Client: The target is a DUF1971 domain-containing protein from unclassified Myxococcales.

Target sequence: MASPPESPIVSFRQDEAGDWIAELACGHSQHVRHRPPMEVREWVVTEEGRRGRIGARLPCRFCRMPRVPAAATEYKRTLIFDASTTPSGLRKRHTTKEGVWGEIVVLEGRVLYVIEDEEDASFILRPGVPGSIAPEAPHHVEPYEDARFFVRFLR

Starting binder: SILRLVFEHLKEQLKDESPEVRAALARAAASESKADIREFLSVLERSDADSEDKFMSRAYFEEFLSQ

Consultant: Every structure and binding outcome here comes from prediction rather than measurement.

Client: Does D53V in the binder favour binding or disfavour it?

Consultant: It is predicted to favour it, and becomes the running best. In helix 4, valine loses aspartate's salt bridge to target K76 but still lies against that lysine, probably suiting its hydrocarbon stem. Binder D50 also trades K76 for target Y75, and binder Q13 gains a backbone hydrogen bond to K76.

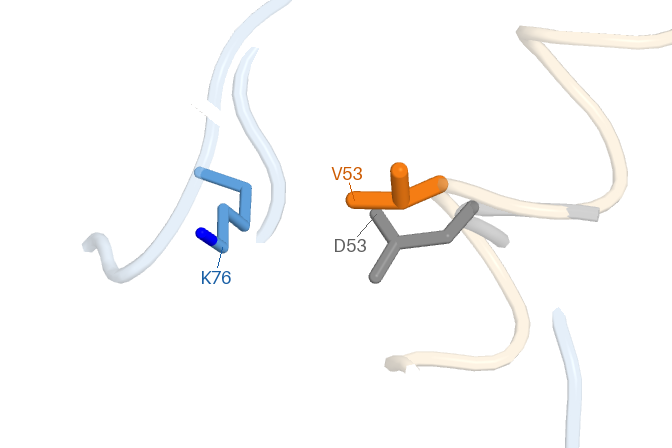
D53V beside target K76, with the old side chain gray, the new one orange and target residues blue. Here and below, any dashes link polar atoms that lie close in one sampled model; the text goes by what most predictions agree on, which may be fewer bonds.

Client: How do D36A and E52Q together affect binding strength?

Consultant: Predicted strength increases, so both carry forward. Position 36, in helix 3, makes no lasting contact either way. In helix 4, Q52 keeps the hydrogen bond to target K97's backbone and stays against T96 and F153, though it leaves V100. A neutral amide may suit this partly nonpolar site, but neither mutation is isolated.

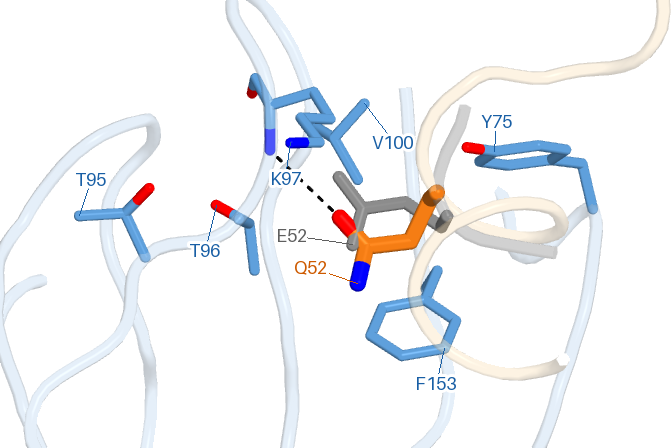
E52Q among target Y75, T96, K97, V100 and F153.

Client: True or false: the I2V, E63V mutant would outperform the running best.

Consultant: False, it is predicted to fall far behind. The shorter V2 in helix 1 no longer reaches target T85, while position 63 has no stable contact before or after. That small loss hardly explains so large a drop.

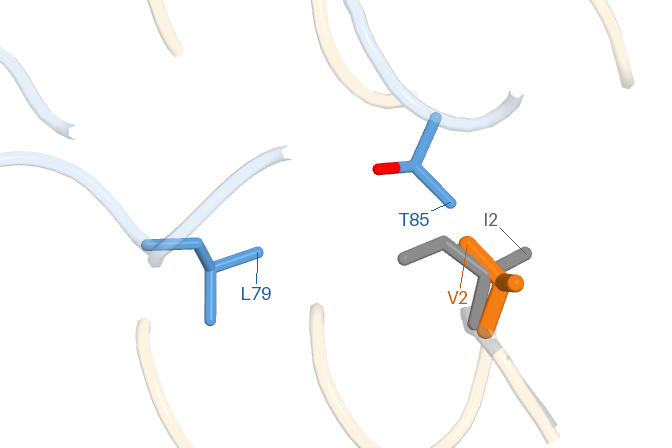
I2V near target L79 and T85.

Client: Do D50F and A59G help or hinder binding?

Consultant: They are expected to hinder it greatly, leaving no reliable bound structure. The binder's loop residue D50 hydrogen-bonds to target Y75 and pairs with R155, bonds phenylalanine cannot replace. Glycine removes the methyl resting on target P87 and may loosen helix 4. Either could be responsible.

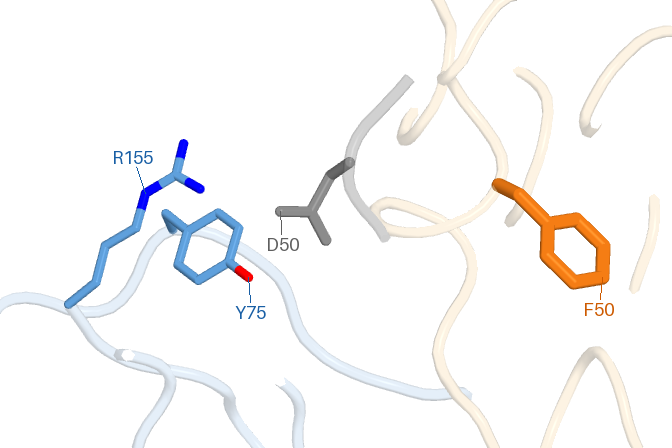
D50F near target Y75 and R155, superimposed on the earlier design's pose.

Client: What is the impact of Q13L with Q52L?

Consultant: Predicted binding weakens sharply, and the binder cannot be placed with confidence. Q13 in helix 1 has a backbone hydrogen bond with target K76, and Q52 bonds to target K97's backbone. Leucine's side chain cannot hydrogen-bond, which may matter at either site.

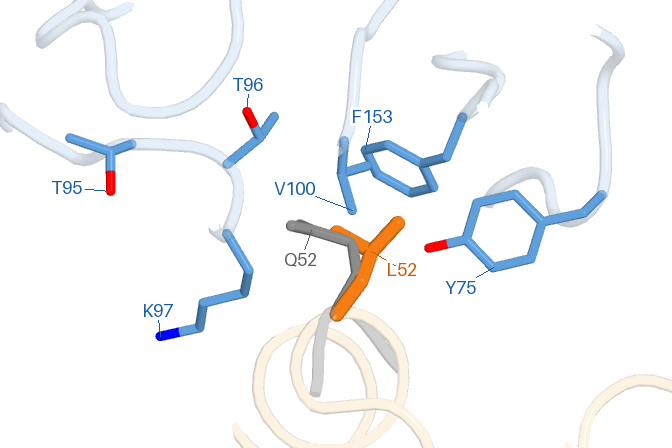
Q52L near target T96, K97 and F153, overlaid on the earlier design's pose.

Client: True or false: F55I would beat the running best.

Consultant: False, it is modelled as far worse. The helix 4 phenylalanine lies against target H94, whereas isoleucine touches K97 instead. Binder Y60 also loses its hydrogen bond to target L79's backbone, although other bonds appear. A flat ring seems to fit here better than a branched chain.

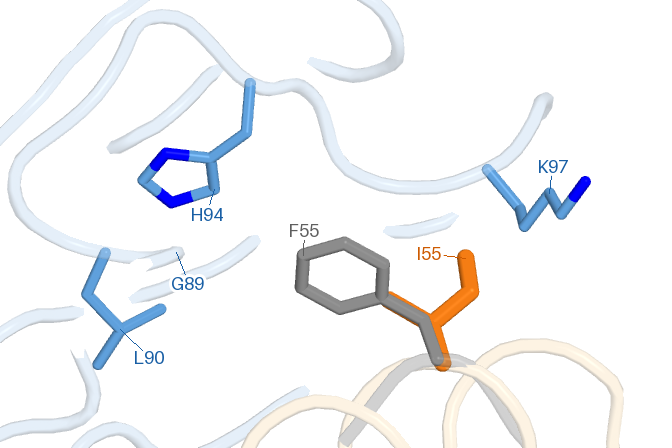
F55I beside target G89, L90, H94 and K97.

Client: Do S51D and M56L favour binding?

Consultant: They strongly disfavour it in the prediction. Both sit in helix 4. Position 51 stays against target K97, while L56 keeps T78 and F153 but loses L90. Methionine's flexible reach may matter, or the new charge may be unwelcome near target E98.

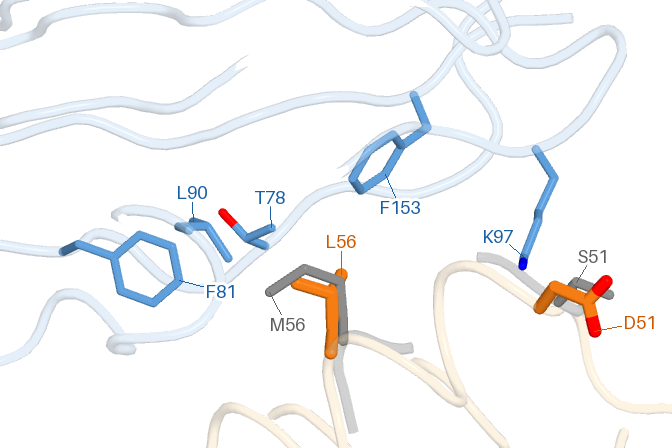
S51D and M56L among target T78, F81, L90, K97 and F153.

Client: What does Q52G do to binding strength?

Consultant: Computed strength falls steeply, with no dependable binding pose. Glycine removes the side chain that meets target T96, F153 and the K97 backbone, and it is a poor helix former. As the only change, it shows how sensitive this position is.

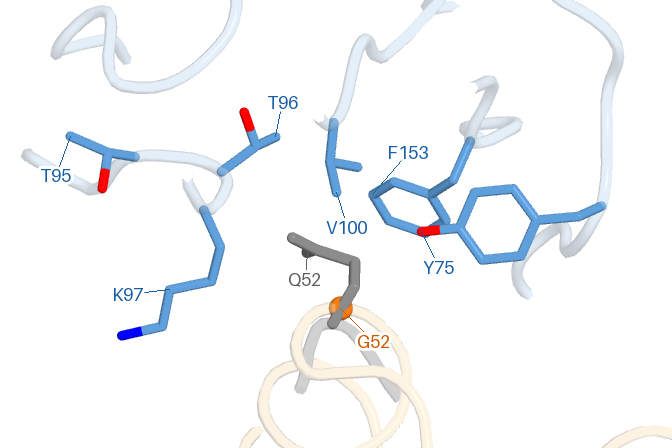
Q52G near target T96, K97 and F153.

Client: True or false: Q13W would outperform the running best.

Consultant: False, it is predicted to do much worse. Tryptophan keeps the backbone bond with target K76 and adds contact with K76, R77 and F153, but binder H9 loses its hydrogen bond to R77's backbone. The bulky ring may disturb how helix 1 meets this strand.

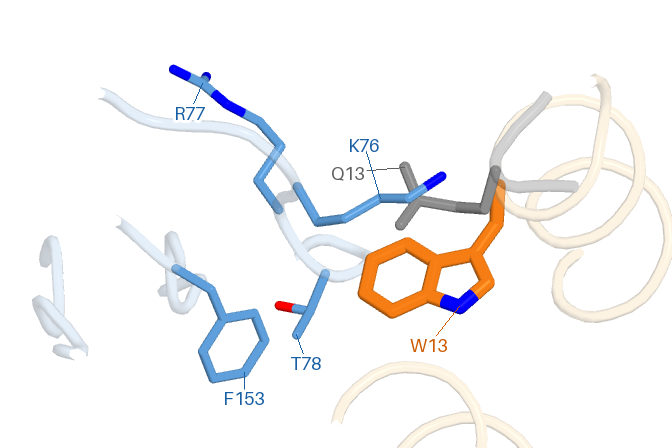
Q13W against target K76, R77, T78 and F153.

Client: Do Q52N and A59G favour binding or disfavour it?

Consultant: They are predicted to favour it, giving a new running best. N52 leaves target T96, keeps F153 and the K97 backbone bond, and adds a hydrogen bond to Y75. Binder H9, Q13 and S51 gain hydrogen bonds too. G59 only grazes target P87, so the shorter amide is the likelier benefit, though it is not isolated. Glycine being tolerated here also casts suspicion on D50F in the earlier pair.

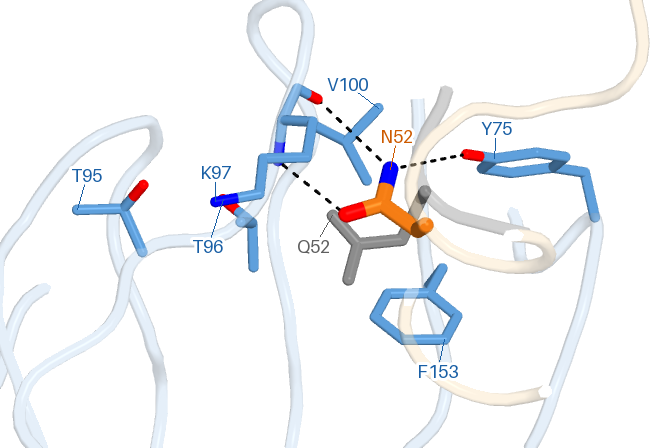
Q52N among target Y75, T96, K97, V100 and F153.

Client: How does binding respond to Y60W with E63Y?

Consultant: It is expected to weaken greatly, and no trustworthy pose emerges. Y60 in helix 4 rests on target L79 and F81 and hydrogen-bonds to L79's backbone. Tryptophan is larger and lacks that hydroxyl. E63 only brushes target S84, but a ring there might add crowding.

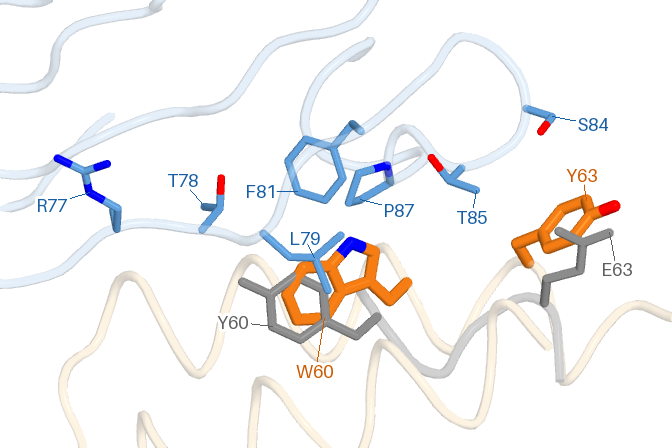
Y60W and E63Y near target L79, F81, S84, T85 and P87.

Client: True or false: Y60Q with E62F would improve on the running best.

Consultant: False, the prediction is far worse, with the binder's placement unresolved. Glutamine gives up the ring covering target L79 and F81. E62, also in helix 4, touches target P87 and hydrogen-bonds to the side chain and backbone of S88, which phenylalanine's ring cannot do. Either loss could suffice.

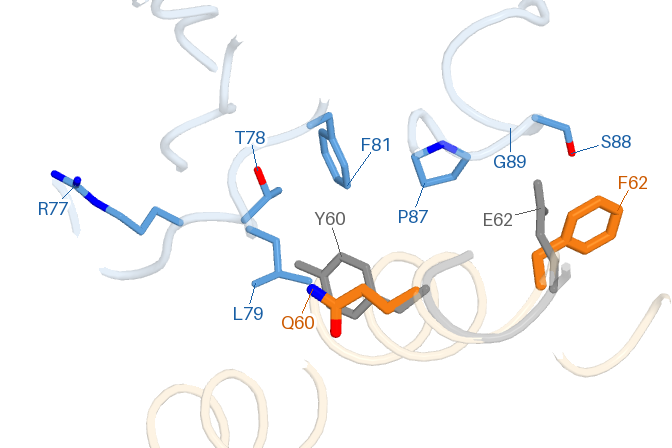
Y60Q and E62F near target L79, F81, P87 and S88, superimposed on the earlier design's pose.

Client: Are D50E and E62K favourable or unfavourable?

Consultant: Strongly unfavourable in the model, which settles on no convincing pose. Glutamate keeps D50's charge, but its length may spoil the bond to target Y75 or approach the acidic E98 too closely. Lysine reverses the charge at 62 and cannot accept hydrogen bonds from target S88.

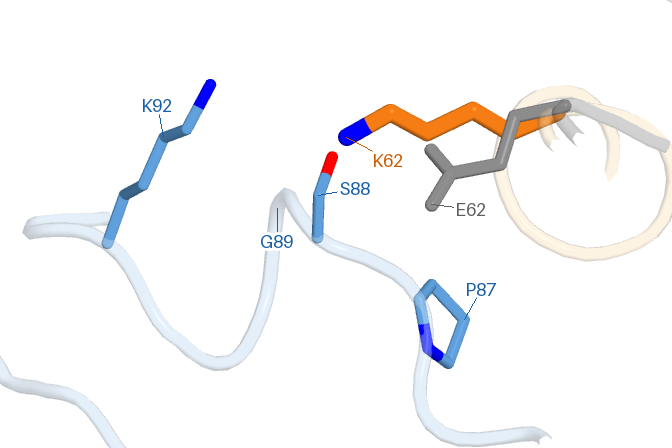
E62K near target P87, S88, G89 and K92, overlaid on the earlier design's pose.

Client: What impact does F7L have?

Consultant: Predicted binding strength decreases. Neither residue at this helix 1 position holds a contact with the target, yet binder H9 and Q13 lose hydrogen bonds to the backbone of target L79 and R77. Phenylalanine may help position the helix from within the binder.

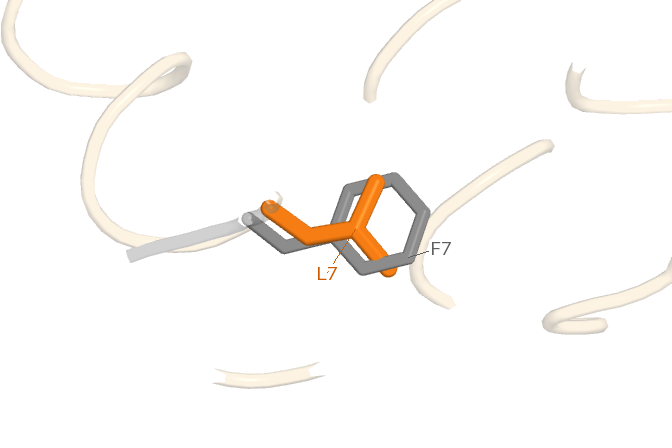
F7L, with no target residue close enough to be drawn.

Client: True or false: I2W with G59A would outperform the running best.

Consultant: True, by prediction, and both are kept. I2 now scarcely reaches target T85, whereas tryptophan spreads across L79, F81 and T85. Restoring A59 puts a methyl back on target P87, and binder D50 regains its salt bridge to R155, although H9 and Q13 each give up a hydrogen bond. Better nonpolar coverage is a plausible cause, and either mutation may contribute.

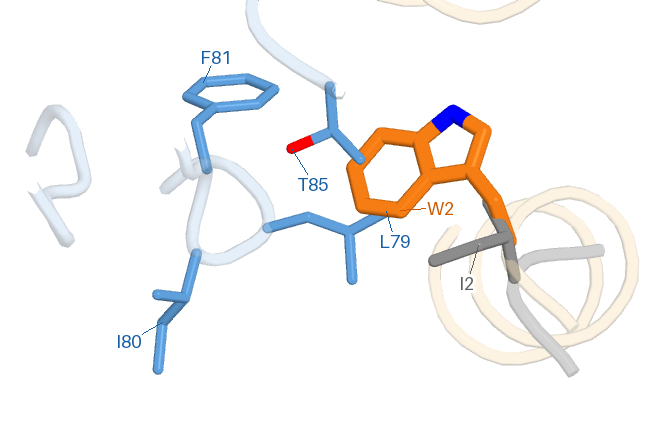
I2W beside target L79, I80, F81 and T85.

Client: Does D50S favour binding or disfavour it?

Consultant: It is predicted to disfavour it heavily. Serine loses both target Y75 and the R155 salt bridge, and neighbouring binder N52 also lets go of Y75. Together with the phenylalanine and glutamate mutants, this suggests that aspartate's charge and length both matter.

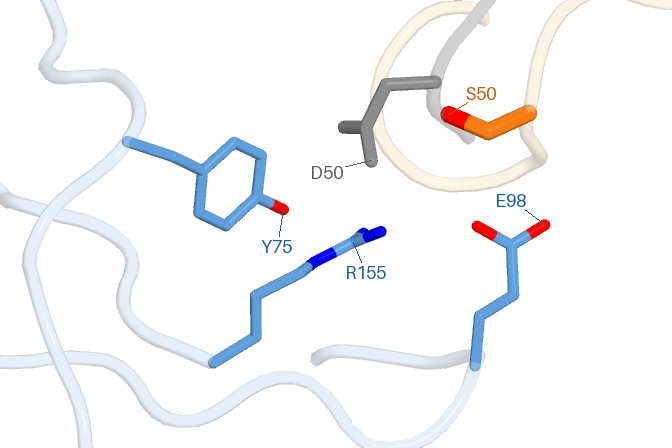
D50S near target Y75, E98 and R155.

Client: What happens to binding strength with V6I and F55N?

Consultant: It drops sharply in the prediction. Position 6 in helix 1 stays against target L79. F55 covers target L90, H94 and K97, but asparagine only skims K97, and binder S51 loses its hold on target E98. Given the F55I result, losing the ring is the likelier cause.

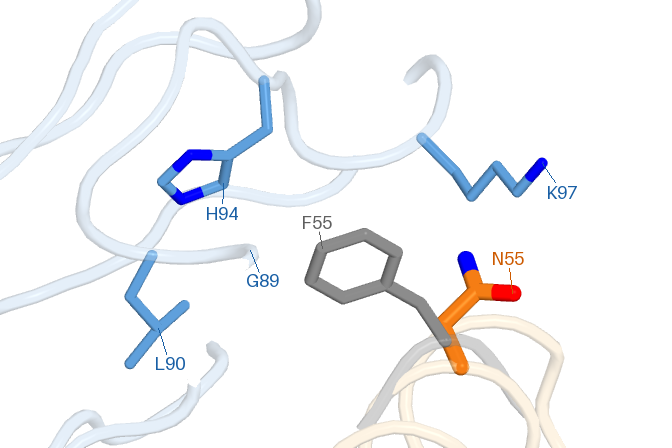
F55N beside target G89, L90, H94 and K97.

Client: Which design is best overall?

Consultant: The one reached with I2W and G59A. It differs from the start by I2W, D36A, E52N and D53V, and is predicted to bind far better, with a confidently modelled interface.

Final binder: SWLRLVFEHLKEQLKDESPEVRAALARAAASESKAAIREFLSVLERSDADSNVKFMSRAYFEEFLSQ

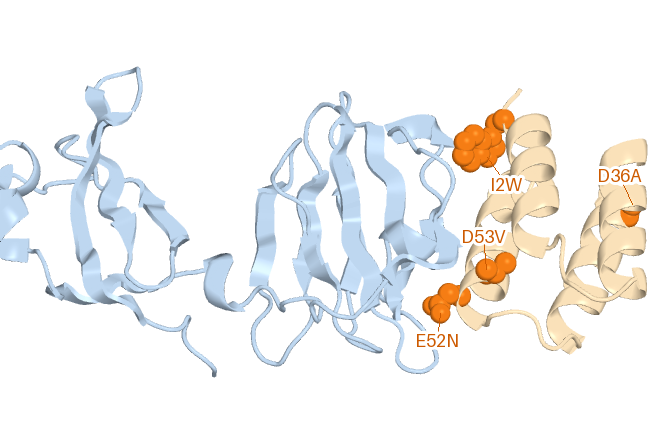
The final complex, with the target pale blue, the binder pale orange and side chains that differ from the start as orange spheres.

Client: What does this target want from a binder?

Consultant: The predictions favor nonpolar cover from helices 1 and 4. Binder W2, V6 and Y60 gather around target L79, with W2 and Y60 also reaching F81. Aromatic F55 meets target L90 and H94, flexible M56 spans T78, F81, L90 and F153, and the small A59 and V53 rest on P87 and K76 respectively.

They also favor precisely sized polar groups: aspartate at binder position 50 for target Y75 and R155, a short amide at 52 for Y75 and the K97 backbone, serine at 51 for E98, and glutamate at 62 for S88 and G89. Binder H9 and Q13 hydrogen-bond along target K76 and R77.

The clearest things to avoid in the binder are serine at 50, glycine at 52, tryptophan at 13, and losing the ring at 55 or even at 7, away from the interface. Replacing M56, Y60 or E62 also looks risky, though that evidence comes only from paired mutations.